# Mutating an antibody against a pentapeptide repeat protein

A loop arginine, flanked by small residues, stands in the middle of the site on this target, a pentapeptide repeat-containing protein from Gammaproteobacteria. The binder is an antibody Fv. Nothing here is measured: the structures are computed, and each outcome reflects how a model rates the predicted interface.

Target: MSLRFPDDPLYQLIRDEKIKEFNQQRESVDSIDFHECDFRGLDLRGLNADGINFDGCYFRATDLRGIDFSKASLDGASLASAQISGCFFPKNINALEVYVSVEKGIRMRGR

Starting Fv: VH: EVQLVQSGAEVKKPGASVKVSCKASGYTKTYSLMYWVRQAPGQGLEWIGEIAPKRGIKNFNEKFKSRATLTVDTSTSTAYLELSSLRSEDTAVYYCARYAPDTYWGQGTLVTVSS VL: DIQMTQSPSSLSASVGDRVTITCKASQNVYSLLAWFQQKPGKAPKGLIYSASSLESGVPSRFSGSGSGTDFTLTISSLQPEDFATYYCQQGEYRTWTFGQGTKVEIK

Co-folded model of the target and the binder:
């Protein structure tokens, strides 16, 4: 698994923490695939995560508070030291997987 | 061009504290993880910890957790490492670094702890 | 903590030689492996991120490969400015760790 920093304009909006603009511009795109992207240390609060593929993403020390990931995918993502209070996670990811990932940086397994 | 400029060398006695500053300039994008590394004379690199500048989210190597404090002053774009209860083994060059995915390193700050 | 073991600890080579340095992780670090160069008296300089991606401005004679636990840094044609100590670093787990370093000396 190699971390990606794609030139994709939507990804770059998130890298610049322009979350409101990302939420607006994503409405014109049918699908968003950010698999294995690096988001470490960013403030992503307010992100519309619906339908986004975040499989294998690196969310180390990321502020994710309040994000609804229930309609996203997060298989193999890492949440090391992330702030996750108020998140919803996809049903296929057990809560213990989330906890262990935050505490140890172990990648989450989906079923 | 992003540059990280650190404060000058320090000489401290055992039991004292040191506070090293790292000022960032030339920012063109938000790269939000700053980390600290030290290098004892003749030795390799040792990770101390990290801070996400905007939110102050912190993570430490357990070896340093009880003695290290990481802070950021966003108004001056300056990160700080404070290390307390200094011992002679803490003599090292202390580096700040920023990941983005290119890495940017400060020039290093020599801290000498001697009685 | 994840131990990162580099081989060799030091080597001597001539200008133009192909140099290979290895880094072994004690556990799977996937591809979250970086390589750094450090010259005497200077701060480290990033070369490779994510096992094989060159940082901006790094000469193309540097390349990285591997995944999981076994990684390699290669300098295809050693130049006089390449004498330095090289470090690998894993970024997968909560505590980041570095290899012990490999010193490259130019004959």
């Amino acid at each position: 698994m190699s971390l990606r920093f794609p030139d994709d304009p939507l990804y770059q909006l998130i890298r610049d923490e322009k979350i409101k603009e990302f939420n607006q511009q994503r409405e014109s795109v049918d699908s968003i695939d950010f698999h294995e992207c690096d988001f470490r240390g960013l403030d992503l609060r307010g992100l519309n995560a619906d339908g986004i593929n975040f499989d294998g993403c690196y969310f180390r020390a990321t502020d994710l508070r309040g994000i609804d990931f229930s309609k996203a995918s997060l298989d193999g993502a890492s949440l090391a030291s992330a702030q996750i209070s108020g998140c919803f996670f996809p049903k296929n990811i057990n809560a213990l997987e989330v906890y262990v990932s935050v505490e140890k940086g172990i990648r989450m397994r989906g079923r | 061009e992003v540059q990280l400029v650190q404060s000058g060398a320090e000489v401290k006695k055992p039991g004292a504290s040191v506070k090293v500053s790292c000022k960032a300039s030339g920012y063109t994008k938000t790269y939000s993880l700053m980390y600290w590394v030290r290098q004892a004379p003749g030795q390799g690199l040792e990770w101390i910890g990290e801070i996400a500048p905007k939110r102050g989210i912190k993570n430490f190597n357990e070896k340093f957790k009880s003695r290290a404090t990481l802070t950021v002053d966003t108004s001056t774009s300056t990160a700080y490492l404070e290390l307390s209860s200094l011992r002679s083994e803490d003599t090292a060059v202390y580096y700040c670094a920023r990941y983005a995915p290119d890495t940017y390193w400060g020039q290093g700050t020599l801290v000498t702890v001697s009685s | 903590d994840i131990q990162m073991t580099q081989s060799p600890s030091s080597l001597s080579a001539s200008v133009g030689d192909r140099v290979t340095i290895t880094c072994k992780a004690s556990q799977n670090v996937y591809s979250l492996l970086a390589w750094f160069q450090q010259k005497p008296g200077k701060a480290p300089k990033g070369l490779i991120y994510s096992a094989s991606s060159l940082e901006s401005g790094v000469p193309s004679r540097f390349s990285g490969s591997g995944s999981g636990t076994d990684f390699t840094l290669t300098i295809s044609s050693l130049q006089p400015e390449d004498f330095a100590t090289y470090y690998c670093q894993q970024g997968e787990y909560r505590t980041w760790t570095f290899g012990q370093g490999t010193k490259v000396e130019i004959k």

Numbering runs sequentially along each chain. Antibody residues are marked heavy or light; all others, including that arginine, Arg60, are the target's. Each round is compared with the current lead, the best design so far. Mutations come in pairs, so explanations are inferences.

1. Heavy S32A + heavy R55Q. In CDR-H1, heavy Ser32 grazes Arg40 and Gly41. In CDR-H2, heavy Arg55 forms a salt bridge with Asp63 but lies near Arg45 and Arg65. The pair ranks better and becomes the current lead. The alanine packs against Gly41 and Leu42, the glutamine against Asp43 and Asp63. Closer packing and less charge repulsion may outweigh the lost bridge.

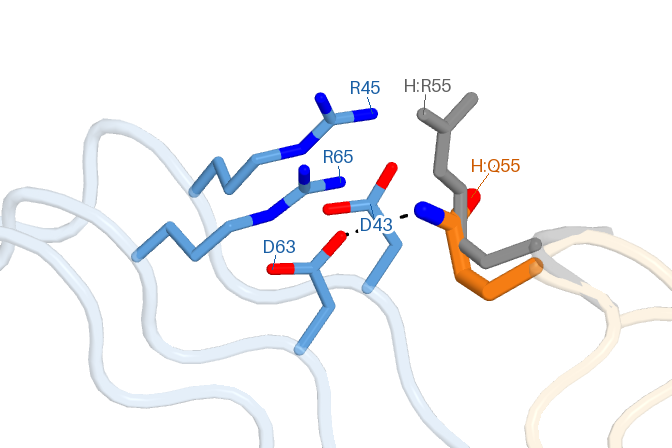
Heavy R55Q with Asp43, Arg45, Asp63 and Arg65, the old side chain in gray, the new in orange and target residues in blue. The close-ups each come from a single predicted structure, whose polar contacts are dashed; the text counts only contacts that most of the models share.

2. Light S31D + light Y93R. Light Ser31 (CDR-L1) makes a backbone hydrogen bond with Met1, and light Tyr93 (CDR-L3) makes one with Arg60. Predicted binding is reduced. The aspartate bonds to Met1 and Ser2, and the arginine reaches Ile106, but light Arg94 loses its bond to Glu103. Added positive charge may be unwelcome near Lys104 and Arg107.

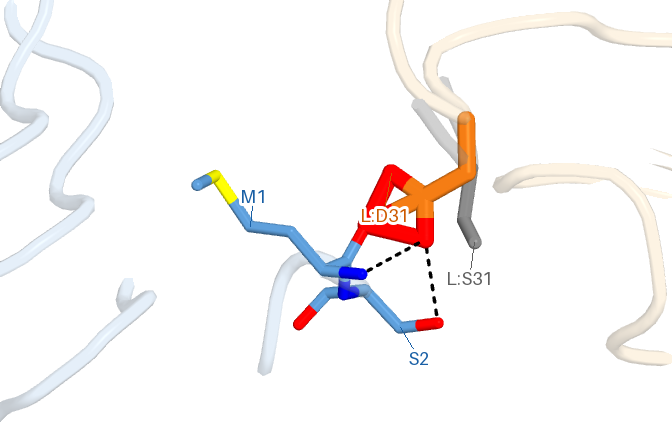
Light S31D beside Met1 and Ser2.

3. Heavy I57M + light E92V. Heavy Ile57 (CDR-H2) rests on Ala61 and Gln83, while light Glu92 (CDR-L3) pairs with Arg107. This design ranks far worse. Methionine keeps both contacts, but valine cannot form the salt bridge, which is a likely cost.

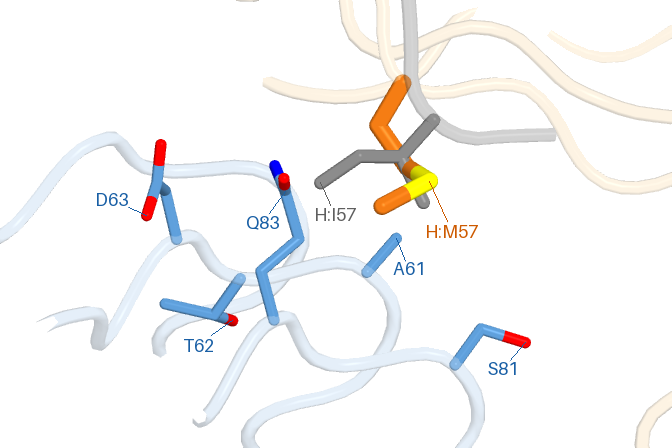
Heavy I57M with Ala61, Asp63 and Gln83.

4. Light S50A + light E92D. Light Ser50 (CDR-L2) brushes Ser2 and Leu3; light Glu92 both packs against Arg107 and bridges to it. The pair is predicted to be harmful. Alanine meets Leu3, and aspartate keeps the bridge without the packing. Glutamate's extra reach may matter, as may the serine hydroxyl.

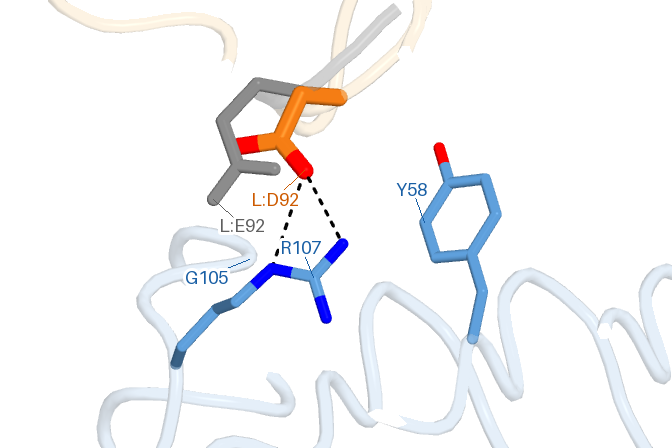
Light E92D with Tyr58, Gly105 and Arg107.

5. Heavy I57L + light S50N. The isoleucine lies against Ala61 and Gln83, and the serine only skims Ser2 and Leu3. The result ranks worse. Leucine retains both contacts and asparagine bonds to the Leu3 backbone, so local contacts offer no explanation. Farther off, light Arg94 loses hydrogen bonds to Ser81 and Glu103.

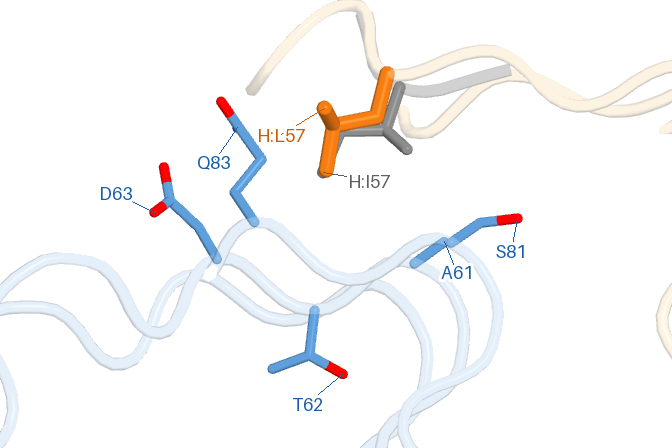
Heavy I57L near Ala61, Ser81 and Gln83.

6. Heavy E50D + light Y93F. Both residues hold Arg60, heavy Glu50 (CDR-H2) by a salt bridge and light Tyr93 through its backbone. Predicted binding is essentially unchanged. Both interactions survive, and phenylalanine touches Ile106. The acid's length and the tyrosine's hydroxyl seem dispensable.

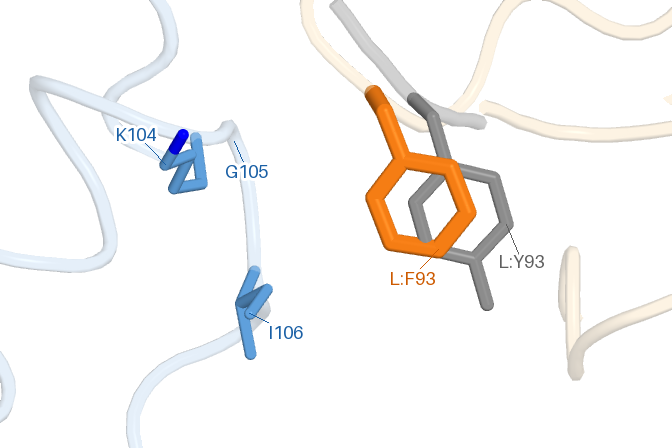
Light Y93F with Lys104, Gly105 and Ile106.

7. Heavy K54H + light W96I. Heavy Lys54 (CDR-H2) bridges to Glu17 and Asp43. Light Trp96 (CDR-L3) lies against Arg60 and hydrogen-bonds to Tyr58. The pair is predicted to be harmless, though the current lead stays. Histidine hardly reaches Glu17, and isoleucine keeps only the Arg60 contact. The lost polar links may contribute little, or the mutations may offset each other.

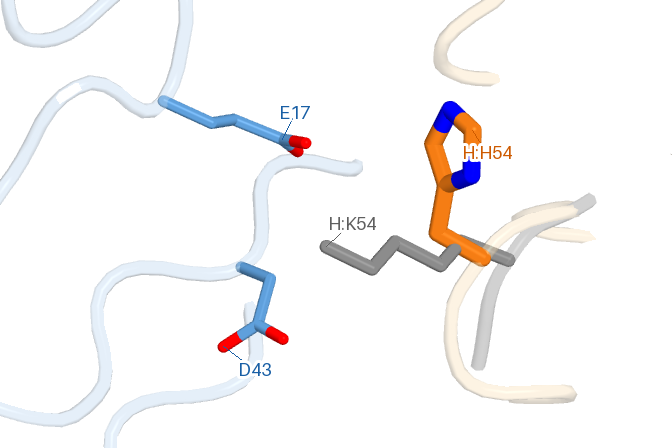
Heavy K54H with Glu17 and Asp43.

8. Light Y49I + light Y93K. Framework residue light Tyr49 sits against Phe5, and the backbone of light Tyr93 bonds to Arg60. Predicted binding is greatly reduced. Both contacts persist, but CDR-L1 loses contacts with Met1. Isoleucine may cover Phe5 less well than a ring does, and lysine again brings positive charge to a basic region.

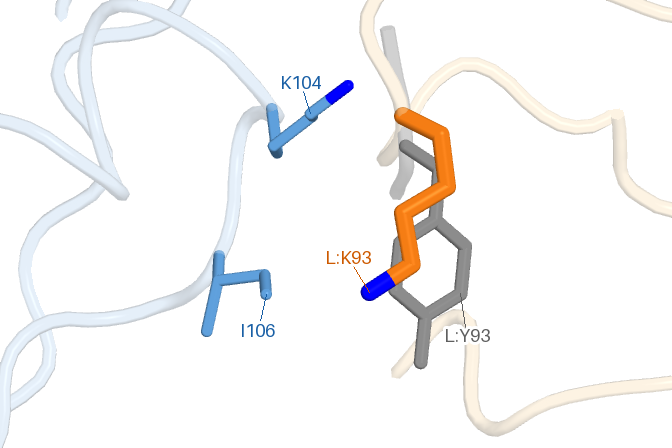
Light Y93K beside Lys104 and Ile106.

9. Heavy L33G + heavy K54Y. Heavy Leu33 (CDR-H1) covers Arg40, Gly41 and Ala61; heavy Lys54 pairs with Glu17 and Asp43. The design ranks far worse. Glycine just grazes Gly41, and tyrosine finds no stable partner. Since round 7 tolerates losing the lysine, the gap left by leucine is the likelier cause.

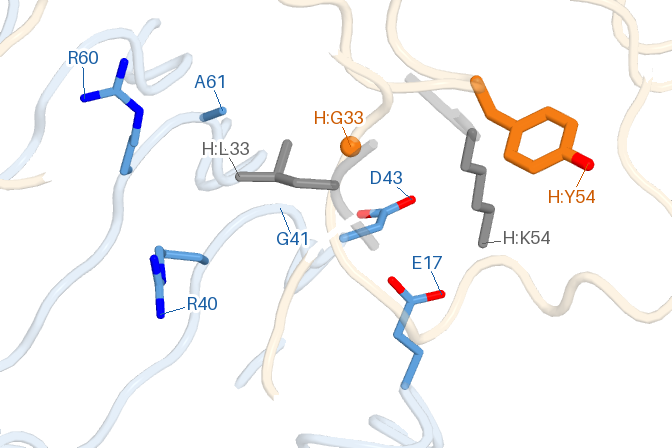
Heavy L33G + heavy K54Y with Glu17, Arg40, Gly41, Asp43 and Ala61.

10. Light L32V + light G91A. Light Leu32 (CDR-L1) spans Leu3 and Tyr58, and light Gly91 (CDR-L3) makes a backbone bond to Tyr58. The mutations are predicted to be harmful. Alanine adds a backbone bond to Arg60, but the shorter valine misses Leu3 and CDR-L1 loses Met1 contacts, suggesting a looser hold on the target's N-terminus.

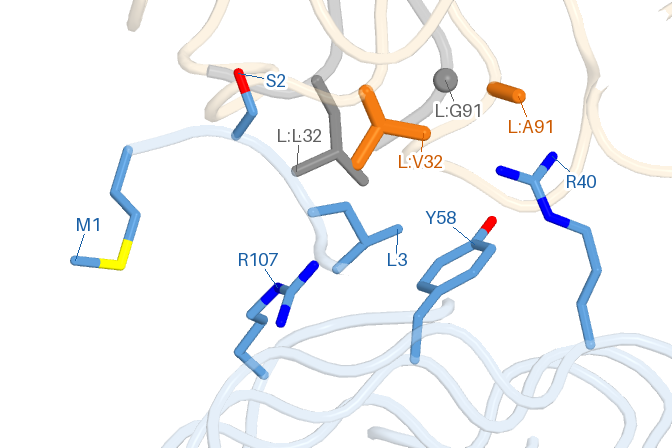
Light L32V + light G91A with Met1, Leu3 and Tyr58.

11. Heavy I57G + light Y30R. Heavy Ile57 contacts Ala61 and Gln83, and light Tyr30 (CDR-L1) contacts Met1 and Arg107. The pair ranks worse. Glycine gives up nearly all its packing, while the new arginine puts like charge against Arg107. Either could account for the drop.

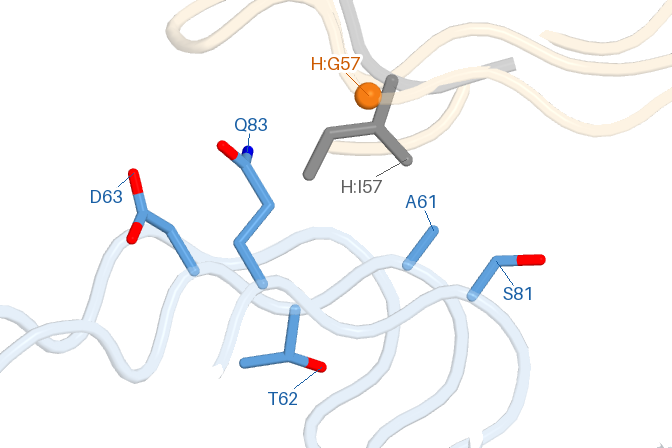
Heavy I57G with Ala61, Thr62 and Gln83.

12. Light R94T + light W96I. Light Arg94 (CDR-L3) bonds to Arg60, Ser81 and the Glu103 backbone, and lies against Lys104; light Trp96 touches Tyr58 and Arg60. Predicted binding is improved, giving a new lead. Threonine gives up Ser81 but gains Ala80 packing and a backbone bond with Lys104, while isoleucine stays on Arg60. A small, uncharged residue may fit better beside the lysine. Light W96I was part of a neutral pair in round 7, which points toward the threonine without proving it.

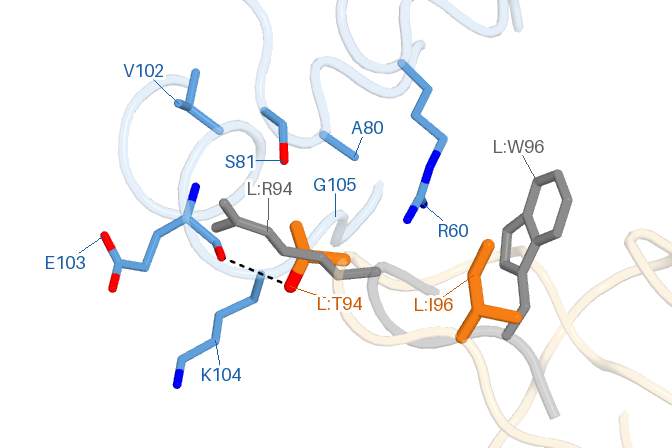
Light R94T + light W96I with Arg60, Ala80, Glu103 and Lys104.

13. Light Y30G + light Y93P. Light Tyr30 now leans on Arg107, and light Tyr93 touches Ile106 while its backbone bonds to Arg60. The pair is predicted to be very harmful. Glycine leaves Arg107, proline keeps the bond but trades Ile106 for Gly105, and heavy Leu33 slips off Arg60 and Ala61. Proline's rigidity or glycine's flexibility may disturb how the loops sit.

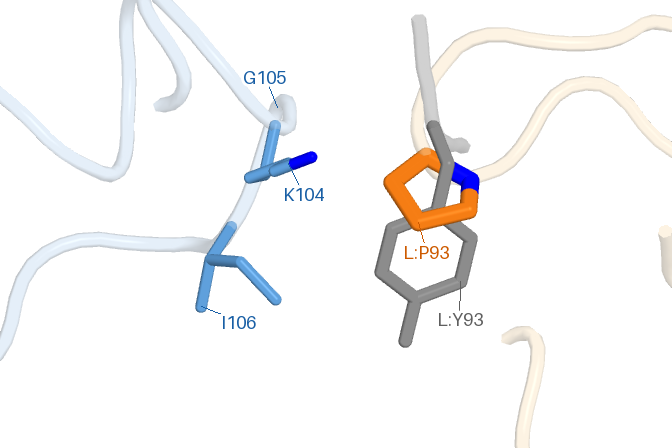
Light Y93P with Lys104, Gly105 and Ile106.

14. Heavy L33F + heavy P101W. Heavy Leu33 contacts Arg40, Gly41, Arg60 and Ala61, and heavy Pro101 (CDR-H3) meets Phe5. The variant ranks worse. Tryptophan still meets Phe5, but phenylalanine loses Arg60 and Ala61. The larger rings may fit these spaces poorly.

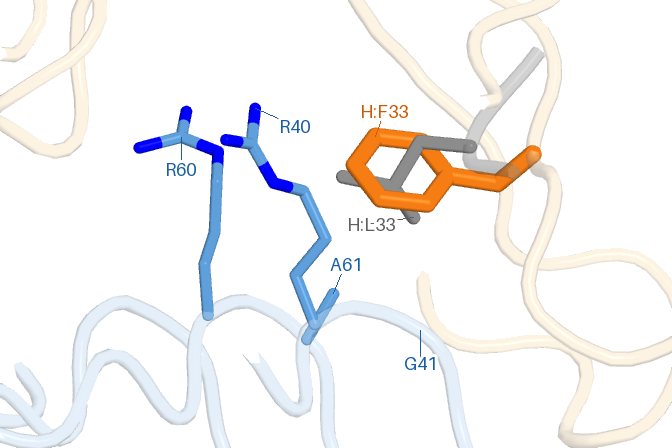
Heavy L33F with Arg40, Gly41, Arg60 and Ala61.

15. Heavy Q55S + light Y30N. Heavy Gln55 touches Asp43 and Asp63, and light Tyr30 rests on Arg107. The pair is predicted to be helpful and becomes the current lead. Serine keeps only Asp63, asparagine hardly touches Arg107, and light Ser53 gains a bond to Ser2. These contacts do not clearly explain the gain.

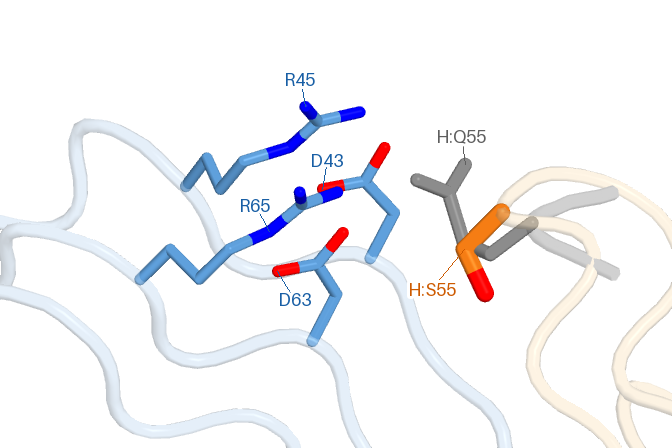
Heavy Q55S with Asp43, Arg45, Asp63 and Arg65.

16. Heavy K29I + heavy Y99L. Heavy Lys29 (CDR-H1) lies against Asp16, and heavy Tyr99 (CDR-H3) skims Arg40. The design ranks about level, so the current lead stays. Isoleucine has no lasting contact, leucine still skims Arg40, and heavy Tyr31 takes over Asp16. Both positions appear peripheral.

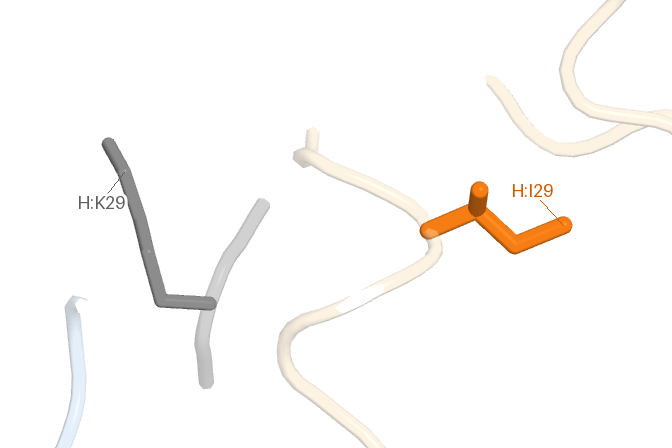
Heavy K29I, with the old binder laid onto the new pose and no target residue close enough to draw.

17. Light L32S + light T94I. Light Leu32 covers Leu3 and Tyr58; light Thr94 bonds to Arg60, Glu103 and Lys104. Predicted binding is reduced. Serine loses both hydrophobic contacts. Isoleucine packs against Ala80 and Lys104 but, lacking a hydroxyl, keeps only the backbone bond to Arg60. Both losses plausibly contribute.

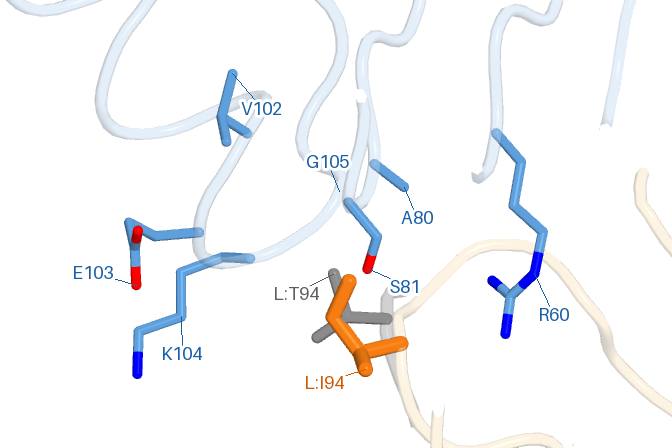
Light T94I with Arg60, Ala80, Glu103 and Lys104.

The best design is the lead from round 15. It carries heavy S32A + R55S and light Y30N + R94T + W96I, ranks far better than the start, and has a confidently predicted interface.

Final Fv: VH: EVQLVQSGAEVKKPGASVKVSCKASGYTKTYALMYWVRQAPGQGLEWIGEIAPKSGIKNFNEKFKSRATLTVDTSTSTAYLELSSLRSEDTAVYYCARYAPDTYWGQGTLVTVSS VL: DIQMTQSPSSLSASVGDRVTITCKASQNVNSLLAWFQQKPGKAPKGLIYSASSLESGVPSRFSGSGSGTDFTLTISSLQPEDFATYYCQQGEYTTITFGQGTKVEIK

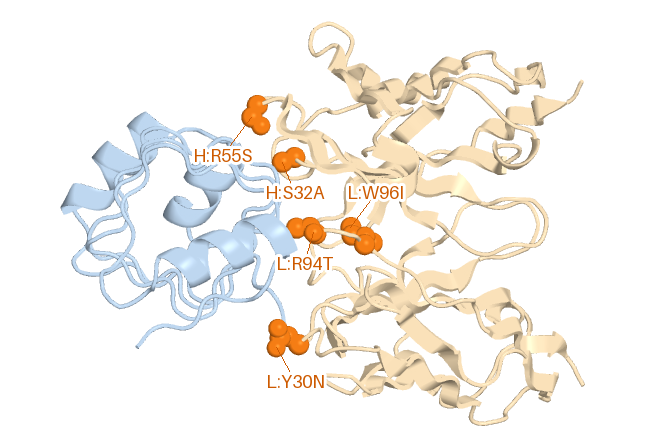
The final complex, target in pale blue and binder in pale orange, with side chains that differ from the start as orange spheres.

The predictions favor a binder that surrounds Arg60 with an acid at heavy 50, backbone bonds from light 93 and 94, and hydrophobic packing from heavy 33 and light 96. Leucine suits heavy 33 and light 32, and isoleucine suits heavy 57. Glutamate at light 92 meets Arg107, an aromatic ring fits light 93, and threonine at light 94 engages the Glu103–Lys104 backbone. Light Tyr49 and heavy Pro101 cover Phe5, while small, uncharged residues suit heavy 32 and 55.

With the caution that no mutation is tested alone, the predictions disfavor positive charge near Arg45, Arg65, Lys104 or Arg107. They also argue against shrinking either leucine, putting a bulky ring at heavy 33, removing the acid at light 92, or placing proline at light 93.